Designing an antibody Fv against an Iodobacter acyl carrier protein

How does an antibody grip a small, acidic protein? The site on this acyl carrier protein from Iodobacter mixes carboxylates, which are costly to strip of water, with small polar groups and patches of hydrophobic helix. A binder has to suit all three within a short distance.

The target sequence: MSTNSRQESSIRALLAYCLGCDEQNISPEADLVNQLYADSLDLLDLAMALHDEFNIELTIDDMLKIKKVGDLYQVVQDKIGAETLSEQGAI

The starting Fv: VH: QVQLQQSGAELVKPGASVKLSCKASGYTFTSYGINWVRQRPEQGLEWIGWIYARRDYTQYNEKFKGKATLTTDTSSSTAYMQLSRLTSEDSAVYFCARGYTPFYLLYWGQGTLVTVSA VL: DIVMTQSPATLSVTPGDRVSLSCRASQSDVQYLHWYQQKSHESPRLLIKYASTLESGIPSRFSGSGSGSDFTLSINSVEPEDVGVYYCQNYYNGTTTFGAGTKLELK

Folding the sequences together gives this model.
């Protein structure tokens, strides 16, 4: 399983946890608000869980880019990649 | 300080039911799921299931479906587990626990001893 | 169902020994593997997350390694307070599974 595949699996599990649903039923095409009914508290919980899991900080601008689950995967993976490059560059 | 305070020991007869409590403090109760874990005398840890209060969502270990029922009371920040149709096999210490994510268990209650005796 | 097999069941040691505890999953490609310590009359304590990440406050003599289905908890110099039972734990698709544990005791 590739690193991106493992990351997507983790993100999907965290999303399902915050939404209280079965992670197997979450499609990348699913709209977070209109199909999964995420509210602002769900998204805050998710941001906290992602911070703990991946040591990343999602900004308001990041959250505004996210409409579908697939967008969430992309934004989080980009943040993980940027944090990794920043840490390597500093050392 | 995150704390999970569990109810006191229970002595019950076979066939009865018992409802155990796990009162949470030091965090936003609705933001994290509560897991329940059984440990029978001189045996290992068995995951029972977990409950996420904000969505009233539960998931059970198949072994415990029909035995355990998980509920919450958000107003008191308390998770509950009801065990039904008790037998001597249900005598154990029962823990509640949570992490920051569903993947691991960081904060544990002190455990509740349940003894089923005729 | 996923089965987590720990070996040995009991390990008798002398302070200062280097020890390794094994955990094997029936699942291939395990992504979520964690280690716990439970001392007598205490709740379990999380030691290691994701096979190798040491939890905050855990002594550096503890380390974890492994991938796929085979994992190892190592203690590079056992201390008397390390007596207890060590559990591995897997997470998969909403389900948590513990191994049966390895009891670490002093000779």
């Amino acid at each position: 399983m590739s690193t991106n595949s493992r990351q997507e699996s983790s993100i999907r599990a965290l999303l399902a946890y915050c939404l209280g649903c079965d992670e197997q039923n979450i499609s990348p095409e699913a709209d977070l608000v209109n199909q999964l009914y995420a509210d602002s508290l769900d998204l805050l919980d998710l941001a906290m869980a992602l911070h703990d899991e991946f040591n990343i900080e999602l900004t308001i601008d990041d959250m505004l880019k996210i409409k579908k689950v697939g967008d969430l995967y992309q934004v989080v993976q980009d943040k993980i990649g940027a944090e990794t490059l920043s840490e390597q560059g500093a050392i | 300080q995150v704390q999970l305070q569990q109810s006191g020991a229970e002595l019950v007869k076979p066939g009865a039911s018992v409802k155990l409590s796990c009162k949470a403090s030091g965090y936003t109760f609705t933001s994290y799921g509560i897991n329940w874990v059984r440990q029978r005398p001189e045996q290992g840890l068995e995951w029972i299931g977990w409950i996420y209060a904000r969505r009233d969502y539960t998931q059970y270990n198949e072994k415990f479906k029909g035995k355990a029922t998980l509920t919450t009371d958000t107003s008191s920040s308390t998770a509950y587990m009801q065990l039904s149709r008790l037998t001597s096999e249900d005598s154990a210490v029962y823990f509640c626990a949570r992490g920051y994510t569903p993947f691991y268990l960081l904060y544990w209650g002190q455990g509740t001893l349940v003894t089923v005796s005729a | 169902d996923i089965v987590m097999t720990q070996s040995p069941a009991t390990l008798s040691v002398t302070p200062g020994d280097r020890v390794s505890l094994s955990c094997r999953a029936s699942q291939s490609d395990v992504q979520y593997l964690h280690w716990y310590q439970q001392k007598s009359h205490e709740s379990p304590r999380l030691l290691i997350k994701y096979a190798s990440t040491l939890e905050s406050g855990i002594p550096s003599r503890f380390s974890g390694s492994g991938s796929g289905s085979d994992f190892t908890l190592s203690i590079n110099s056992v201390e008397p307070e390390d007596v207890g039972v060590y559990y591995c734990q897997n997470y998969y698709n909403g389900t948590t599974t513990f191994g049966a544990g390895t009891k670490l005791e002093l000779k």

Every structure and outcome here is a model's prediction, and none comes from an experiment. Numbering runs sequentially along each chain, with no antibody scheme. Binder residues are marked VH or VL, and each round is compared with the best design so far, initially the starting Fv.

1. Is the VH R54M variant expected to keep, gain or lose binding? It is likely to lose a great deal. VH R54, in CDR-H2, forms salt bridges with target D39, D42 and D45 and leans against L41. With methionine, the model cannot place the binder reliably. Methionine keeps a long, flexible chain but has no charge, which suggests that hydrophobic contact alone cannot satisfy this acidic cluster.

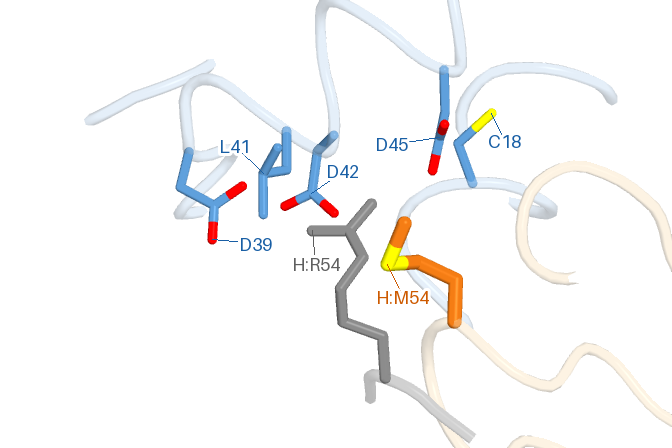
VH R54M beside target D39, L41, D42 and D45, with the old side chain gray, the new one orange and target residues blue. Dashes in these pictures mark polar contacts in a single prediction; some don't hold up in repeat predictions, and the text doesn't count them.

2. After VL Q31L, how well does this binder bind? Less well than before, the model predicts. VL Q31, in CDR-L1, touches target R6 and hydrogen-bonds to its backbone and to S10. Leucine still touches R6 but can make neither bond. Two salt bridges also go, VL D29 to target R6 and VH R54 to target D39. New contacts, VL Y32 to the target S10 backbone and VL Y50 to target R6, apparently do not compensate.

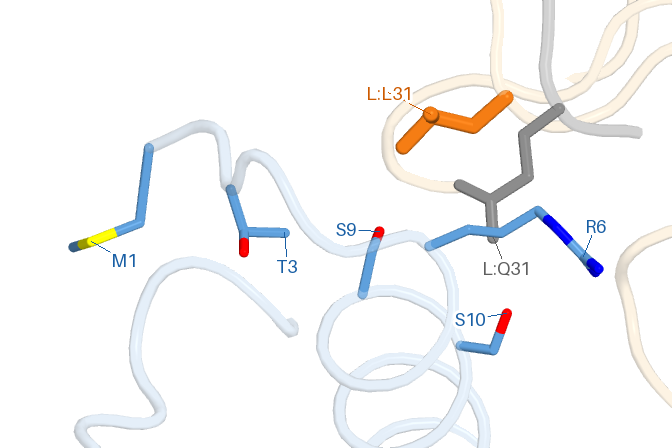
VL Q31L near target R6, S9 and S10.

3. Which direction does predicted binding move with VL Y32V? Steeply downward. VL Y32, also in CDR-L1, rests against target S10 and hydrogen-bonds to it. The valine variant yields no trustworthy arrangement of the complex. Short and lacking a hydroxyl, valine probably cannot take over either job.

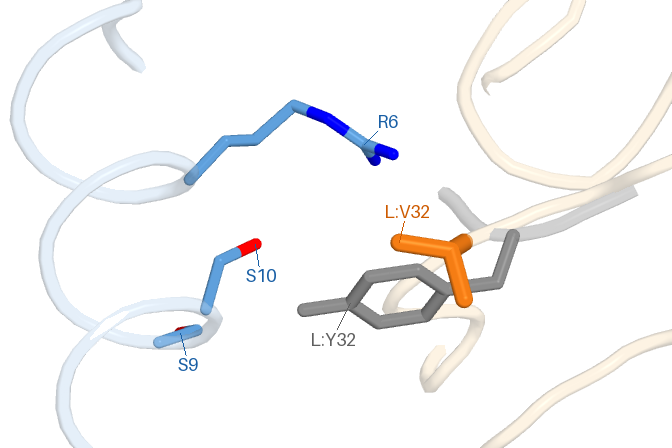
VL Y32V near target R6, S9 and S10.

4. Should the VH G33Y variant keep, gain or lose binding? A heavy loss is predicted. VH G33, in CDR-H1, hydrogen-bonds through its backbone to target Y17. With tyrosine there, the docking becomes uncertain. Such a close backbone approach probably leaves no room for a ring.

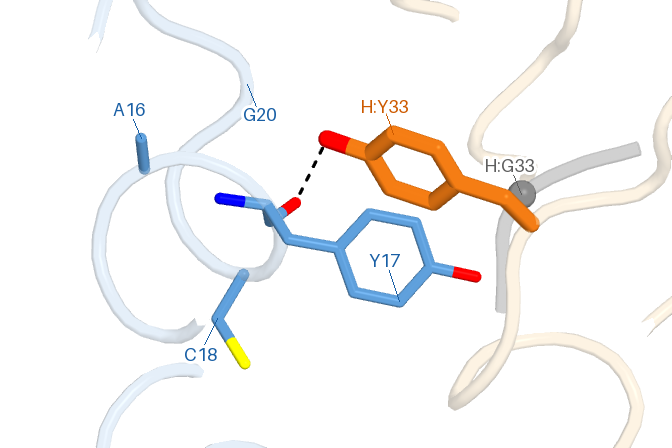
VH G33Y near target A16, Y17 and C18.

5. How well is the binder expected to bind after VL D29N? Less well than before. VL D29, in CDR-L1, forms a salt bridge with target R6, while the similarly sized but neutral asparagine makes no lasting contact. VL Q31 also loses both its hydrogen bonds, although VL Y32 gains one to the target S10 backbone. The charge seems to help hold this loop against the helix.

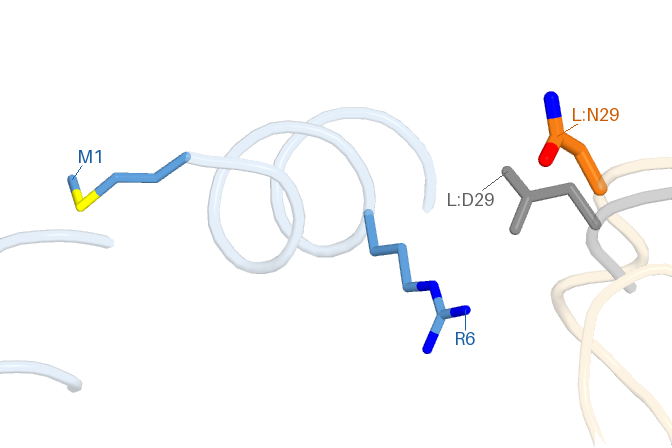
VL D29N near target M1 and R6.

6. Which way does modelled binding move with VH P102M? Far downward. VH P102, in CDR-H3, lies against target Y17, and the methionine variant has no dependable placement. Proline offers a compact hydrophobic surface and restricts the backbone, so the swap may spoil the fit, the loop's shape or both.

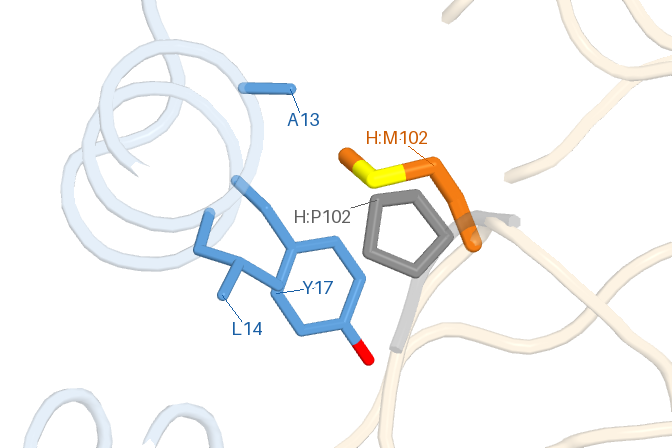
VH P102M near target A13, L14 and Y17.

7. Is the VH R54E variant expected to keep, gain or lose binding? It is likely to lose much of it. Glutamate puts a negative charge where arginine bridges target D39, D42 and D45, and no convincing complex emerges. Repulsion is plausible, but neutral methionine also fares badly, so losing the arginine may be explanation enough.

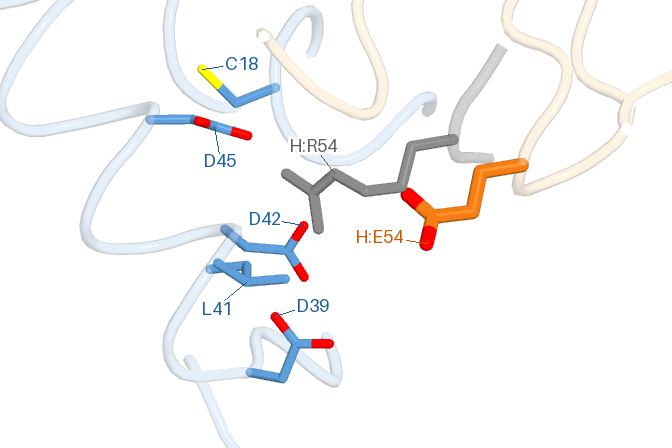
VH R54E beside target D39, D42 and D45.

8. After VL Y32N, how well does this binder bind? Much less well, by prediction. Asparagine can form hydrogen bonds, yet it keeps none of the tyrosine's hold on target S10. The VL D29 salt bridge and both VL Q31 hydrogen bonds vanish too. Taken with valine, this suggests that the ring's reach and bulk support the neighboring CDR-L1 contacts.

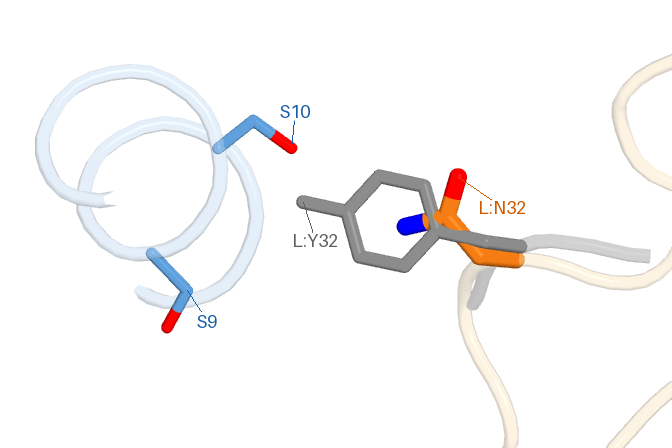
VL Y32N near target S9 and S10.

9. Which direction does computed binding move with VL G94K? Sharply downward. VL G94, in CDR-L3, only grazes target E23. Lysine might seem a natural partner for that carboxylate, but the model finds no secure way to dock the variant. The position may need glycine's small size or backbone freedom.

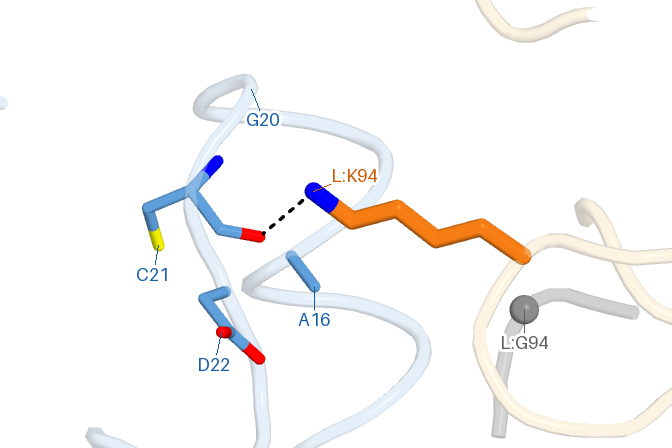
VL G94K near target A16, G20, C21 and D22.

10. Should the VL T96I variant keep, gain or lose binding? It is predicted to gain, and becomes the best design so far. Neither threonine nor isoleucine at this CDR-L3 position stays in touch with the target, so contacts do not explain the result. Isoleucine keeps the branched shape while adding hydrophobic bulk, and may steady the loop from within.

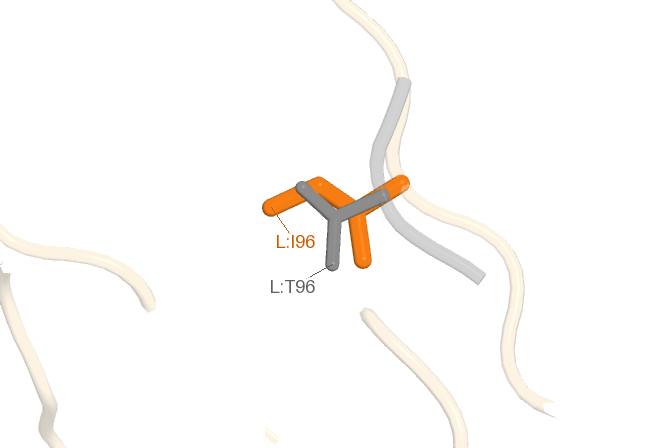
VL T96I, with no target residue close enough to be drawn.

11. With VL T96I carried forward, how well does the binder bind after VL Q31R? Much less well, the model expects. Arginine touches target M1 and R6 and hydrogen-bonds to S9, while VL Y32 picks up contact with target S10. However, glutamine's bonds to the target R6 backbone and S10 are gone. Leucine loses the same pair, so those bonds probably matter, and a positive charge beside target R6 may add to the cost.

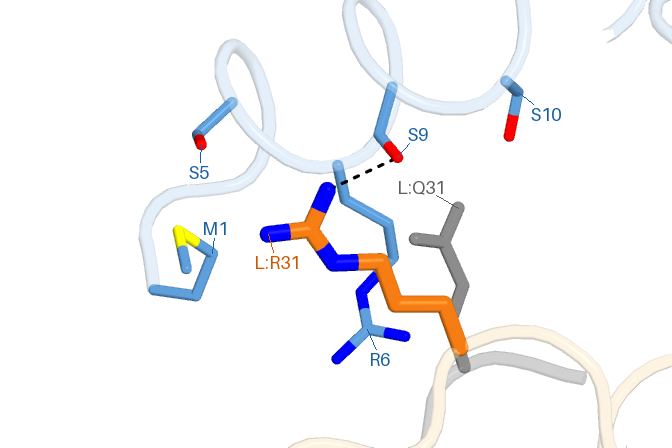
VL Q31R near target M1, R6, S9 and S10.

12. Which way does predicted binding move with VH G33R? A long way down. Arginine replaces the glycine whose backbone bonds to target Y17, and the binder's position becomes doubtful. Two chemically different large side chains now fare alike here, which points to a lack of space.

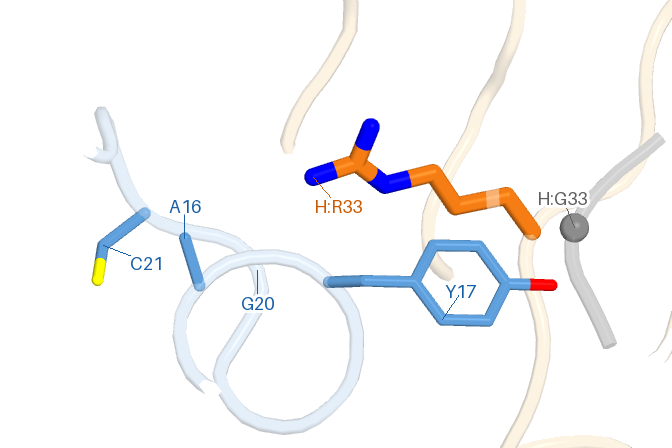
VH G33R near target A16, Y17, G20 and C21.

13. Is the VH R55F variant expected to keep, gain or lose binding? A large loss is likely. VH R55, in CDR-H2, forms a salt bridge with target D42 and a hydrogen bond to the Y37 backbone. Phenylalanine can supply neither, which probably explains why the model settles on no reliable complex.

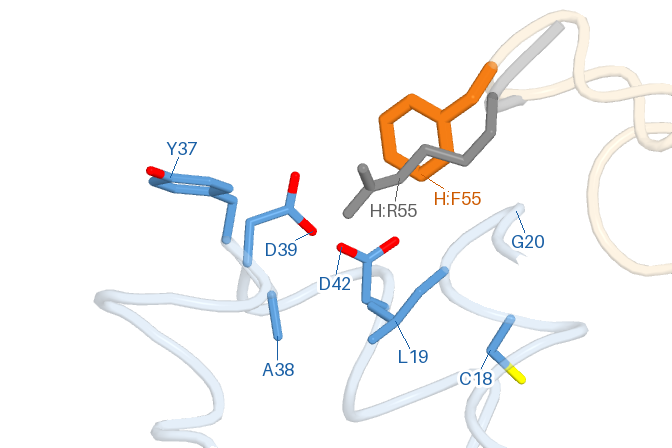
VH R55F, with the variant laid onto the earlier design's pose, near target L19, G20, Y37 and D42.

14. After VH R54N, how well does this binder bind? Far less well, according to the model, which cannot dock it with any certainty. Asparagine is polar, but short and uncharged beside the arginine that pairs with the target's aspartates. Hydrophobic, acidic and neutral polar replacements all do poorly, so positive charge with long reach looks like the requirement.

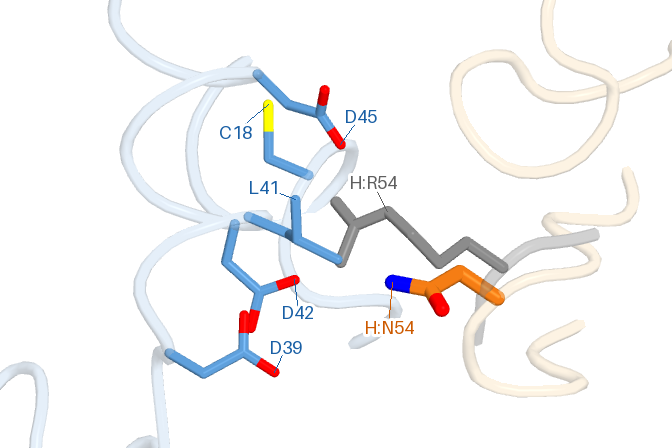
VH R54N beside target D39, D42 and D45.

15. Which direction does computed binding move with VH Y52K? Upward, and the swap joins VL T96I in the best design so far. VH Y52, in CDR-H2, sits against target C18 and hydrogen-bonds to D45. Lysine instead hydrogen-bonds to the backbone of target Y17 and C18, near the end of a helix. Carbonyls there often lack partners, which could suit an ammonium group. The target's overall acidity may help too, although the lysine forms no salt bridge.

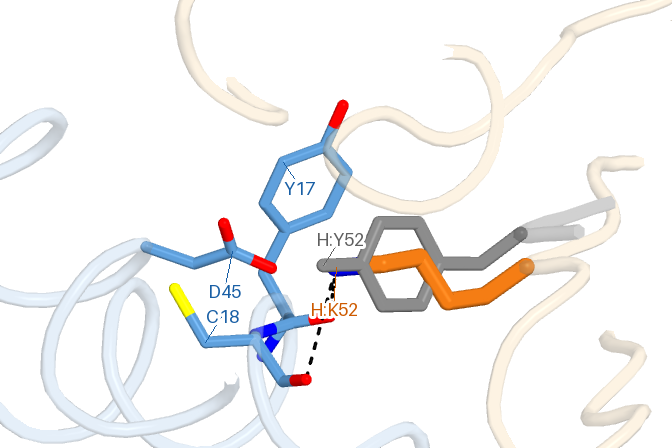
VH Y52K near target Y17, C18 and D45.

16. Should the VH F103D variant keep, gain or lose binding? It is expected to lose heavily. VH F103, in CDR-H3, covers target S10, A13, L14 and E53. With aspartate, no credible placement remains. The swap removes a broad hydrophobic face and brings a negative charge toward target E53, and either could be responsible.

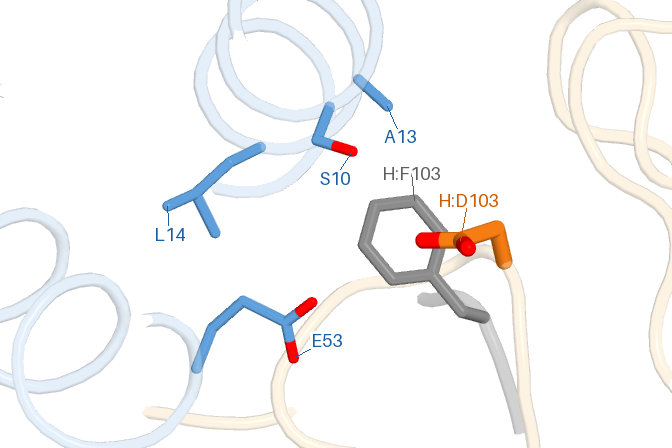
VH F103D near target S10, A13, L14 and E53.

17. After VL G94L, how well does this binder bind? Less well than before, by prediction. Where glycine brushes target E23, leucine nestles against A16 and Y17, and VL Y91 gains contact with target A13. But VH K52 trades both backbone hydrogen bonds for simple contact with target Y17, and VH Y57 leaves target C21. As with lysine at VL position 94, added bulk seems to disturb the fit.

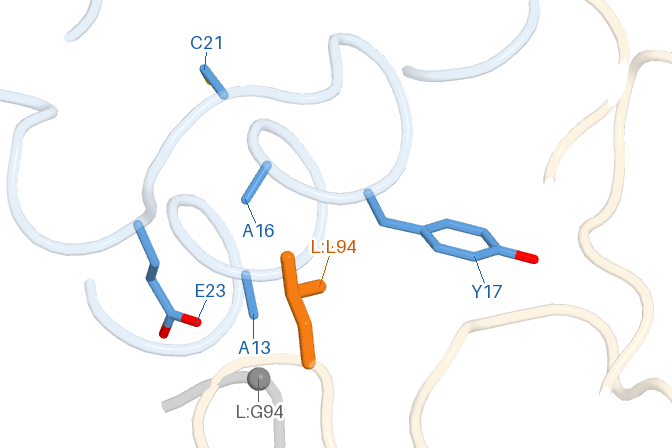
VL G94L near target A13, A16, Y17 and E23.

The best design overall is VL T96I + VH Y52K. It is predicted to bind far better than the starting Fv, though the model is only moderately confident of its interface.

Its sequence: VH: QVQLQQSGAELVKPGASVKLSCKASGYTFTSYGINWVRQRPEQGLEWIGWIKARRDYTQYNEKFKGKATLTTDTSSSTAYMQLSRLTSEDSAVYFCARGYTPFYLLYWGQGTLVTVSA VL: DIVMTQSPATLSVTPGDRVSLSCRASQSDVQYLHWYQQKSHESPRLLIKYASTLESGIPSRFSGSGSGSDFTLSINSVEPEDVGVYYCQNYYNGTITFGAGTKLELK

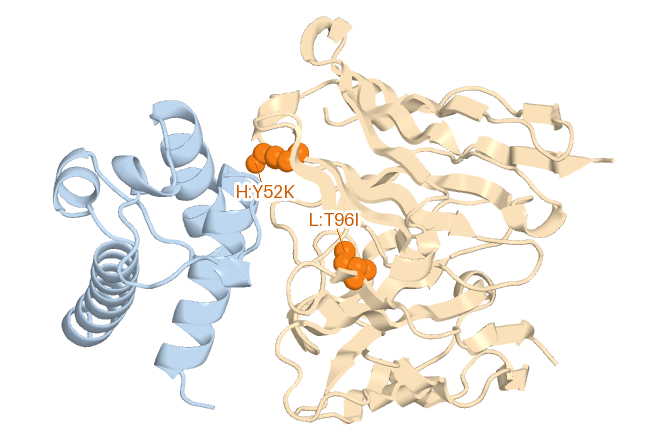
The whole final complex, with the target pale blue, the binder pale orange and the side chains of VL T96I + VH Y52K as orange spheres.

So what does this target want from a binder? The predictions favor positive charge in CDR-H2: arginine at VH 54 for target D42 and D45, arginine at VH 55 for target D42 and the Y37 backbone, and lysine at VH 52 for the backbone of target Y17 and C18. Over target A13, L14 and Y17, they favor the hydrophobic rings of VH P102 and VH F103. Around target R6 and S10, they favor the carboxylate of VL D29, the amide of VL Q31 and the long aromatic reach of VL Y32. Away from direct contact, isoleucine is preferred to threonine at VL 96.

The predictions argue against putting large side chains at VH G33 or VL G94, removing the charges from salt bridges, or setting an acid against the target's own acids. They also disfavor new contacts that come at the price of established hydrogen bonds.